Designing a minibinder for a bacterial DUF559 domain-containing protein

Target, a bacterial DUF559 domain-containing protein: MVGELGFIPEYRFDEKRRWRFDFANPELRIAIEIEGGVWTHGRHTRAIGYRNDIEKYNSATIAGWRVLRFLPEELSTTRPLMMINQLIQQL

Starting binder: QETEEEEVFRLIFYFALNFRSPKRLERALKRLRAAGRAELPPEYEDRLKDLAARLLADPEAFMRSPLSEEDIEALRALMEAKEELEQ

Backbone model:
Amino acid sequence: MVGELGFIPEYRFDEKRRWRFDFANPELRIAIEIEGGVWTHGRHTRAIGYRNDIEKYNSATIAGWRVLRFLPEELSTTRPLMMINQLIQQL
Amino acid sequence: QETEEEEVFRLIFYFALNFRSPKRLERALKRLRAAGRAELPPEYEDRLKDLAARLLADPEAFMRSPLSEEDIEALRALMEAKEELEQ
Repeated sequence: MVGELGFIPEYRFDEKRRWRFDFANPELRIAIEIEGGVWTHGRHTRAIGYRNDIEKYNSATIAGWRVLRFLPEELSTTRPLMMINQLIQQL
Repeated sequence: QETEEEEVFRLIFYFALNFRSPKRLERALKRLRAAGRAELPPEYEDRLKDLAARLLADPEAFMRSPLSEEDIEALRALMEAKEELEQ
């Protein structure tokens, strides 16, 4: 069954840690992350971000979220939408 | 550090993700009008309806299409209004 709320931008799924998904459907527990800026950060900053992402995504998985991750350049194609539809069809 | 190009891609993606059919857009616009506090200008609603028709007709072309500044403004207004309604 498809949810009534659709996908909400900048969805905060953990109030204490201030973690957000770029988009999320909370009724379906599907989250979408657009992975930009990876090569624009310095090595030290990237290590800090990497550690935080591990904790964030493990926490999301434990809370029952299904997270899909896409690169910004993929957004000019239909591939992300096709993959999201595939996931929705399995629910 | 989001660039303007990245913002535009996100707006296009948001629209395509939520308004795959003109009927879904019409329901969203009806809800915004009924709520009263997040109502969109009529010219923005017209632009959004055209965008939904373009998306339905050819999704691949839609995702690649450059948008006018007016289309971008209408998308921003829609996303902000929907966020406000969900308060």

All structures and binding effects here are computed predictions, so experiments could show something different.

What does Tyr14His + Ala16Met do in the binder's first helix, where Tyr14 rests on target Pro9 and Phe23, and Ala16 grazes target Leu81?

Result: The variant is predicted to weaken binding greatly. His14 keeps the same partners and Met16 settles against Leu81, but binder Phe13 and Leu17 lose touch with that leucine. The larger methionine may crowd its neighbours.

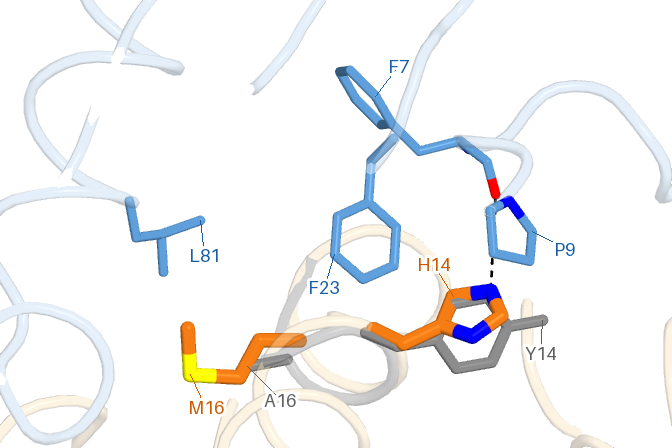
Tyr14His + Ala16Met near target Phe7, Pro9, Phe23 and Leu81, with old side chains gray, new ones orange and target residues blue. Only one of the repeated predictions is pictured each time, with dashes for its possible hydrogen bonds; the discussion ignores those that don't recur across predictions.

Binder Asn18 lies against target Phe7 and hydrogen-bonds to its backbone, while Met79, in helix 5, meets target Pro9. How does Asn18Ala + Met79Leu fare?

Result: Predicted binding is far weaker, and the binder cannot be placed reliably. Alanine cannot supply asparagine's hydrogen bond, a plausible cause, though either swap could contribute.

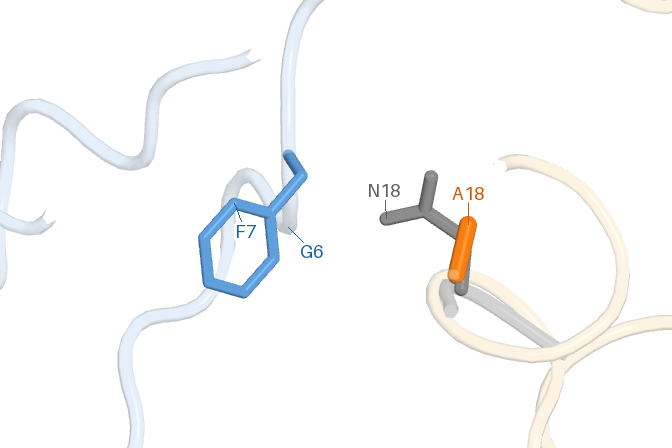
Asn18Ala near target Gly6 and Phe7, with the variant overlaid on the earlier pose.

What if Tyr14Glu + Ala16Ser replaces the ring on target Pro9 and Phe23 and the methyl group near target Leu81?

Result: This is predicted to weaken binding sharply. Ser16 touches Leu81, but Glu14 keeps only Phe23, and binder Arg10 loses its salt bridge to target Asp22. A charge probably suits this nonpolar patch poorly.

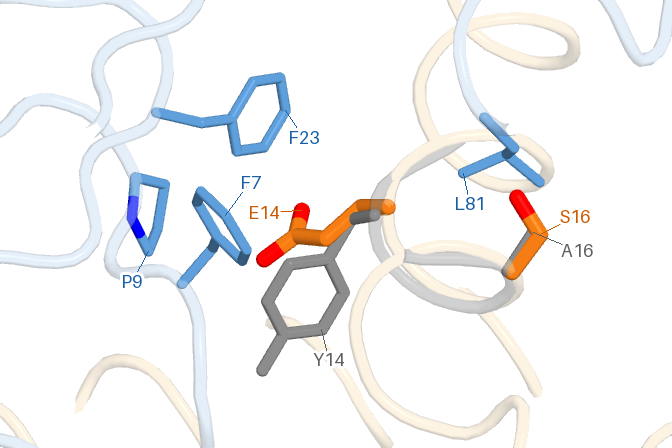
Tyr14Glu + Ala16Ser beside target Pro9, Phe23 and Leu81.

Binder Leu17 nestles among target Phe7, Phe23, Ile32, Leu81 and Ile84, and Arg64, in helix 4, brushes target Ser76. What follows from Leu17Phe + Arg64Thr?

Result: Much weaker binding is predicted. The binder docks differently, with Phe17 on target Phe23, Ile34, Pro72 and Leu75, and Thr64 on target Gly3. The rigid ring may not fit leucine's pocket.

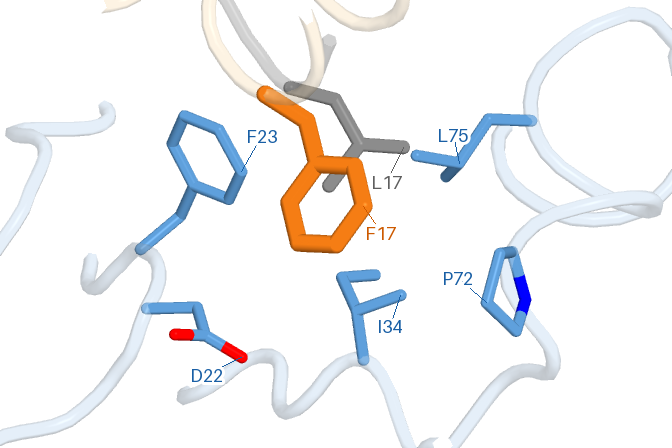
Leu17Phe near target Phe23, Ile34, Pro72 and Leu75, with the old binder overlaid on the new pose.

How about Leu17Met + Glu83His, changing that same pocket leucine and a helix 5 glutamate that touches target Pro9?

Result: The pair is predicted to strengthen binding, making this the current lead. Met17 contacts target Phe7, Phe23 and Ile84, His83 adds a hydrogen bond to Pro9's backbone, and binder Phe13 reaches target Ile34. The new bond or methionine's flexibility could be responsible.

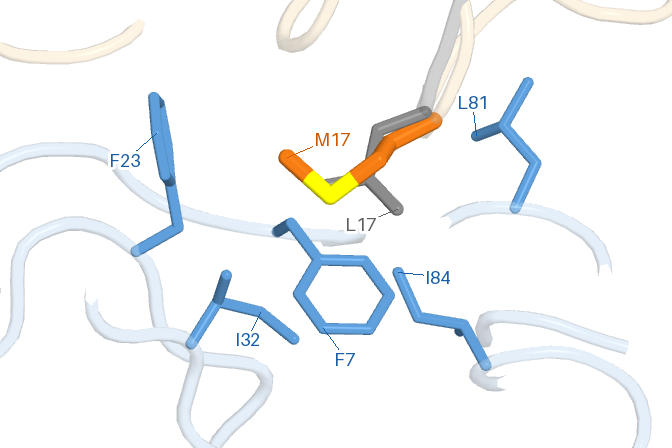
Leu17Met among target Phe7, Phe23, Ile32, Leu81 and Ile84.

In the current lead's first helix, Ile12 has no lasting partner and Tyr14 covers target Pro9 and Phe23. What does Ile12Arg + Tyr14Phe do?

Result: Predicted binding strengthens, and both swaps are kept. Phe14 holds the same partners, while Arg12 only skims target Leu75 and Ser76. A ring without a hydroxyl may better suit the nonpolar patch, though its effect is not isolated.

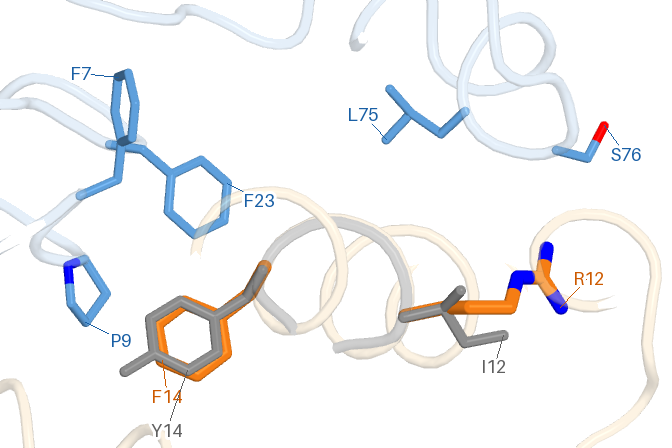
Ile12Arg + Tyr14Phe near target Pro9, Phe23, Leu75 and Ser76.

Binder Glu60, in helix 4, touches target Thr78, and Lys82, in helix 5, hydrogen-bonds to the backbone of target Leu5. What happens with Glu60Lys + Lys82Arg?

Result: Binding is predicted to weaken greatly. The binder shifts, leaving Lys60 scarcely touching Thr78 and Arg82 grazing target Gly6, Phe7 and Ile8 without the hydrogen bond. The charge reversal or the bulkier arginine might drive the shift.

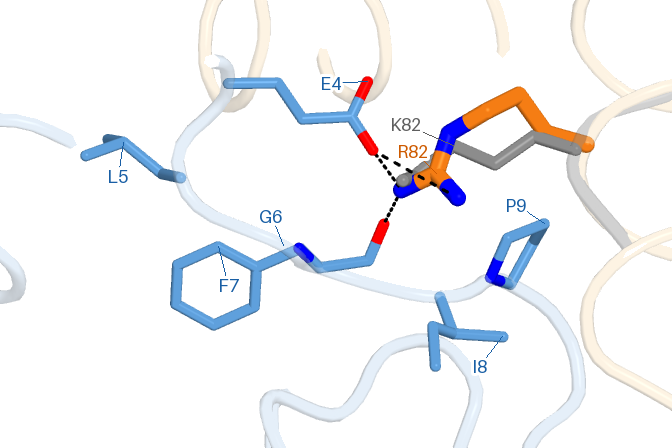
Lys82Arg alongside the target loop from Glu4 to Pro9.

What comes of Phe9Gly + Glu86Ala, given that binder Phe9 leans on target Pro72 and Leu75, and binder Glu86 on target Leu5 and Ile8?

Result: The variant is predicted to strengthen binding and becomes the current lead. Gly9 hardly reaches Leu75, and Ala86 retains Ile8. The contacts do not explain the gain.

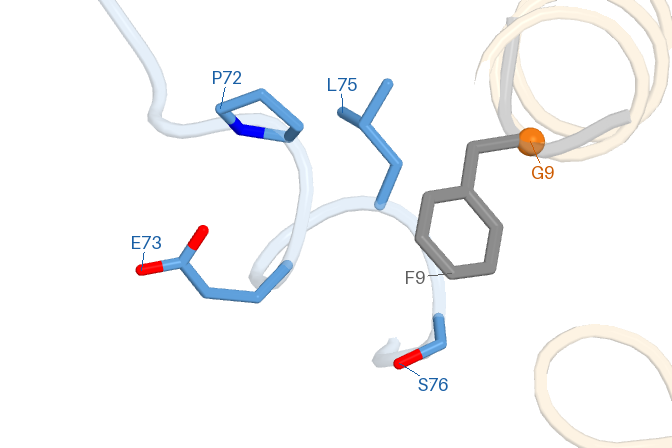
Phe9Gly near target Pro72, Glu73, Leu75 and Ser76.

Binder Phe13 sits in a pocket that includes target Phe23, Ile32, Ile34, Phe70 and Ile84, while Met63, in helix 4, spans target Ser76 to Thr78. How does Phe13Tyr + Met63Ser compare?

Result: Weaker binding is predicted. Tyr13 keeps target Leu75, Pro80 and Leu81 and hydrogen-bonds to the target backbone at Thr77 and Leu81, but leaves the rest of the pocket. Ser63 touches only Thr77. Tyrosine's hydroxyl may pull the ring toward polar partners.

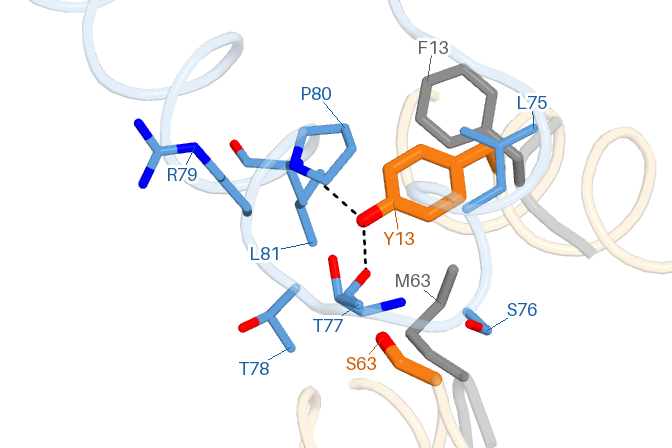
Phe13Tyr + Met63Ser against the target stretch from Leu75 to Leu81.

What if Arg10Tyr + Asn18Tyr replaces the helix 1 residues that form a salt bridge with target Asp22 and a hydrogen bond with target Phe7?

Result: Predicted binding drops steeply, and no dependable docking emerges. Tyrosine lacks arginine's charge and asparagine's compact amide, so both polar anchors are probably lost.

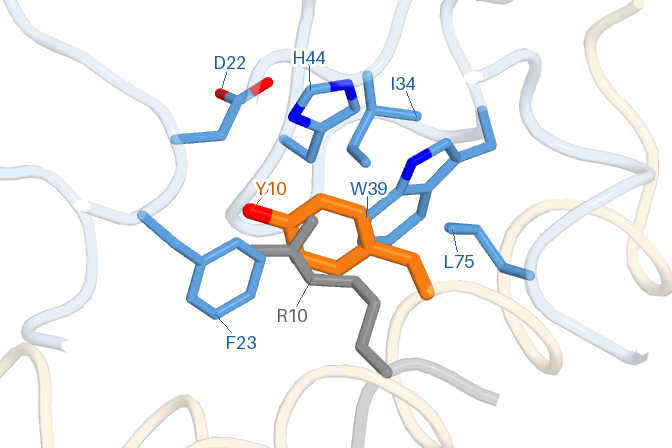
Arg10Tyr with target Asp22, Phe23, Ile34 and Leu75.

And Asn18Tyr + Arg24Tyr, which pairs that swap beside target Phe7 with one in helix 2, where Arg24 touches target Val2 and hydrogen-bonds to the backbone of target Gly3?

Result: This too is predicted to weaken binding greatly. Tyr24 preserves the Gly3 bond, but Tyr18 leaves Phe7 for target Glu4, and binder Phe13 loses target Ile34 and Phe70. Asn18 may help hold helix 1 in position.

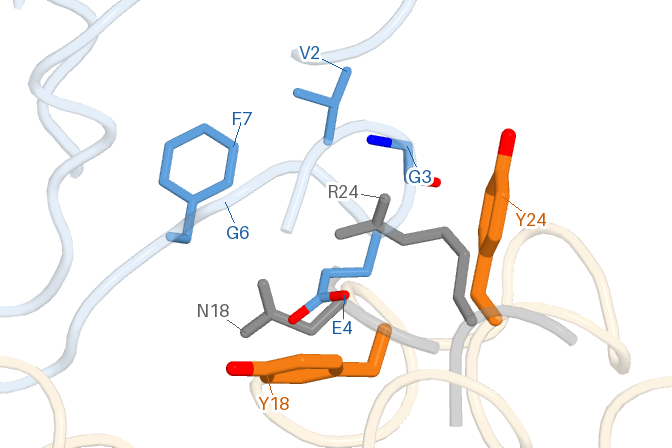
Asn18Tyr + Arg24Tyr near target Val2, Gly3, Glu4 and Phe7.

What does Glu60Asp + Lys82Glu do at the binder's contact with target Thr78 and its hydrogen bond to target Leu5?

Result: Predicted binding is about the same, so the current lead stays. Asp60 gains a hydrogen bond to Thr78, while Glu82 has no stable partner. The Leu5 bond may be dispensable, or the changes may cancel.

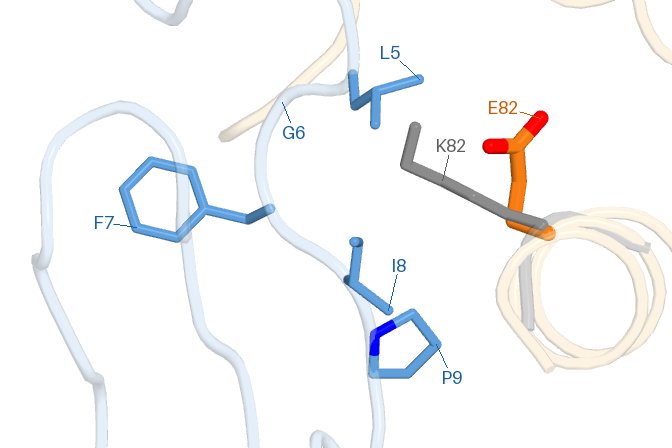
Lys82Glu beside the target loop from Leu5 to Pro9.

Binder Met17 contacts target Phe7, Phe23 and Ile84, and Glu60 rests on target Thr78. How does Met17Ile + Glu60Ser fare?

Result: Little change in binding is predicted, and neither swap is kept. Ile17 retains Phe7 and Phe23, while Ser60 just brushes Thr78. The pocket seems to accept several aliphatic side chains.

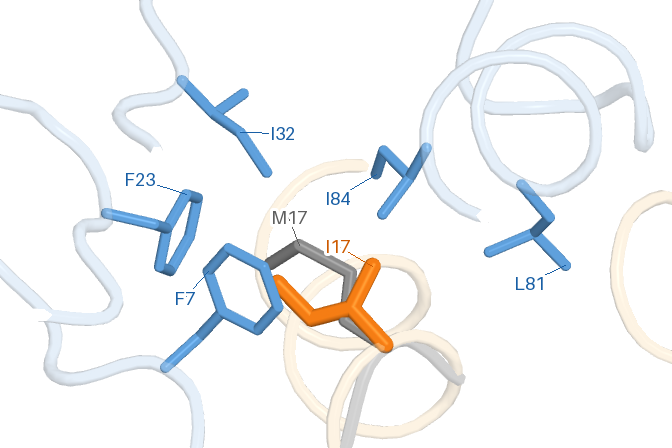
Met17Ile among target Phe7, Phe23, Ile32, Leu81 and Ile84.

Arg20, in a binder loop, hydrogen-bonds to target Asn85, and Arg31, in helix 2, holds target Glu4 by a salt bridge and a backbone hydrogen bond. What about Arg20Pro + Arg31Glu?

Result: Modelled binding holds roughly steady, and the current lead stands. Neither new residue keeps a lasting contact, suggesting that these polar links add little, perhaps because water competes for them.

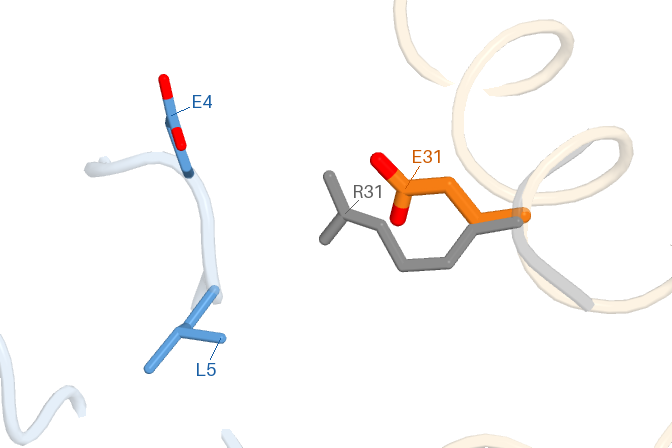
Arg31Glu near target Glu4 and Leu5.

What happens when Met17Trp + Arg64His changes the methionine against target Phe7, Phe23 and Ile84 and the arginine grazing target Ser76?

Result: The swaps are predicted to weaken binding severely, although His64 hydrogen-bonds to Ser76's backbone. Trp17 loses Phe23 and extends to target Leu81, Asn85 and Ile88, while binder Phe13 loses target Ile34 and Phe70. The large ring may lever helix 1 outward.

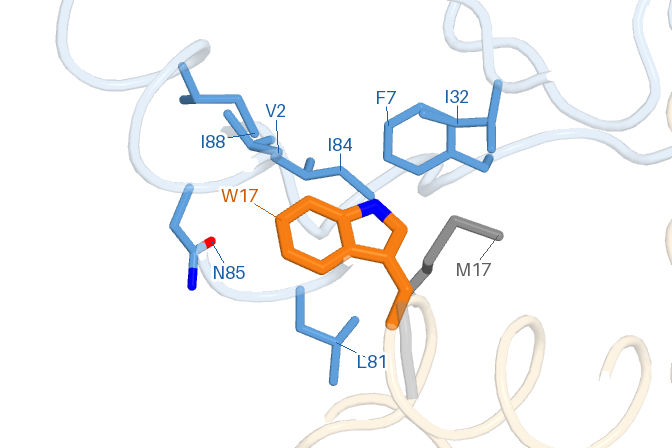
Met17Trp near target Phe7, Leu81, Ile84, Asn85 and Ile88.

How does Arg10Lys + Arg20Gln compare, altering the binder's salt bridge to target Asp22 and its hydrogen bond to target Asn85?

Result: Predicted binding is essentially unchanged, and the swaps are not kept. Lys10 maintains the salt bridge and touches target Ile34, while Gln20 only skims target Leu81 and Asn85. Either positive side chain appears to serve.

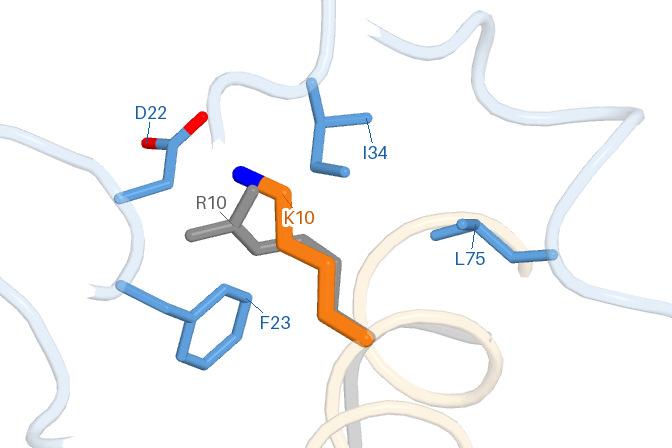
Arg10Lys beside target Asp22, Phe23, Ile34 and Leu75.

The best design overall carries Phe9Gly + Ile12Arg + Tyr14Phe + Leu17Met + Glu83His + Glu86Ala. Its interface is confidently modelled, and it is predicted to bind far more strongly than the starting binder.

Final binder: QETEEEEVGRLRFFFAMNFRSPKRLERALKRLRAAGRAELPPEYEDRLKDLAARLLADPEAFMRSPLSEEDIEALRALMEAKHELAQ

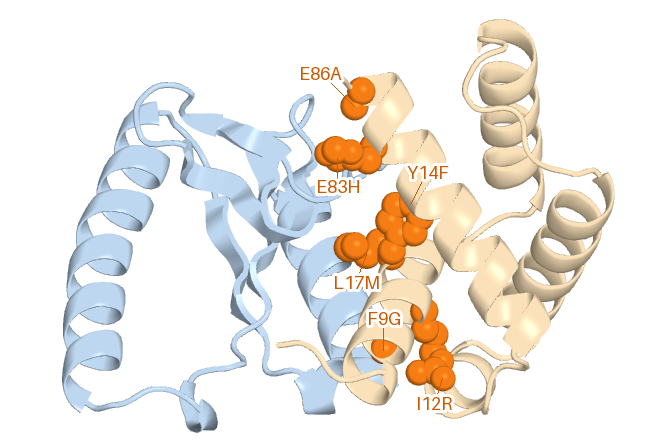
The final complex, with the target pale blue, the binder pale orange and side chains that differ from the start as orange spheres.

Against this target, the predictions favor a first helix that lays nonpolar side chains around target Phe23: phenylalanines at binder positions 13 and 14, and a medium-sized aliphatic residue such as methionine at 17, with a small alanine at 16. Two polar anchors flank them, a positive charge at binder position 10 for target Asp22, and Asn18 for the backbone of target Phe7. Binder Met63, Met79 and His83 extend the interface over the target's loops. Small residues suffice at binder positions 9 and 86, and the polar links from 20, 31 and 82 look replaceable.

The predictions disfavor large rings at binder position 17, histidine or glutamate at 14, tyrosine at 13, the loss of Asn18, and Glu60Lys + Lys82Arg. Because every variant carries two swaps, these single-position preferences remain inferences.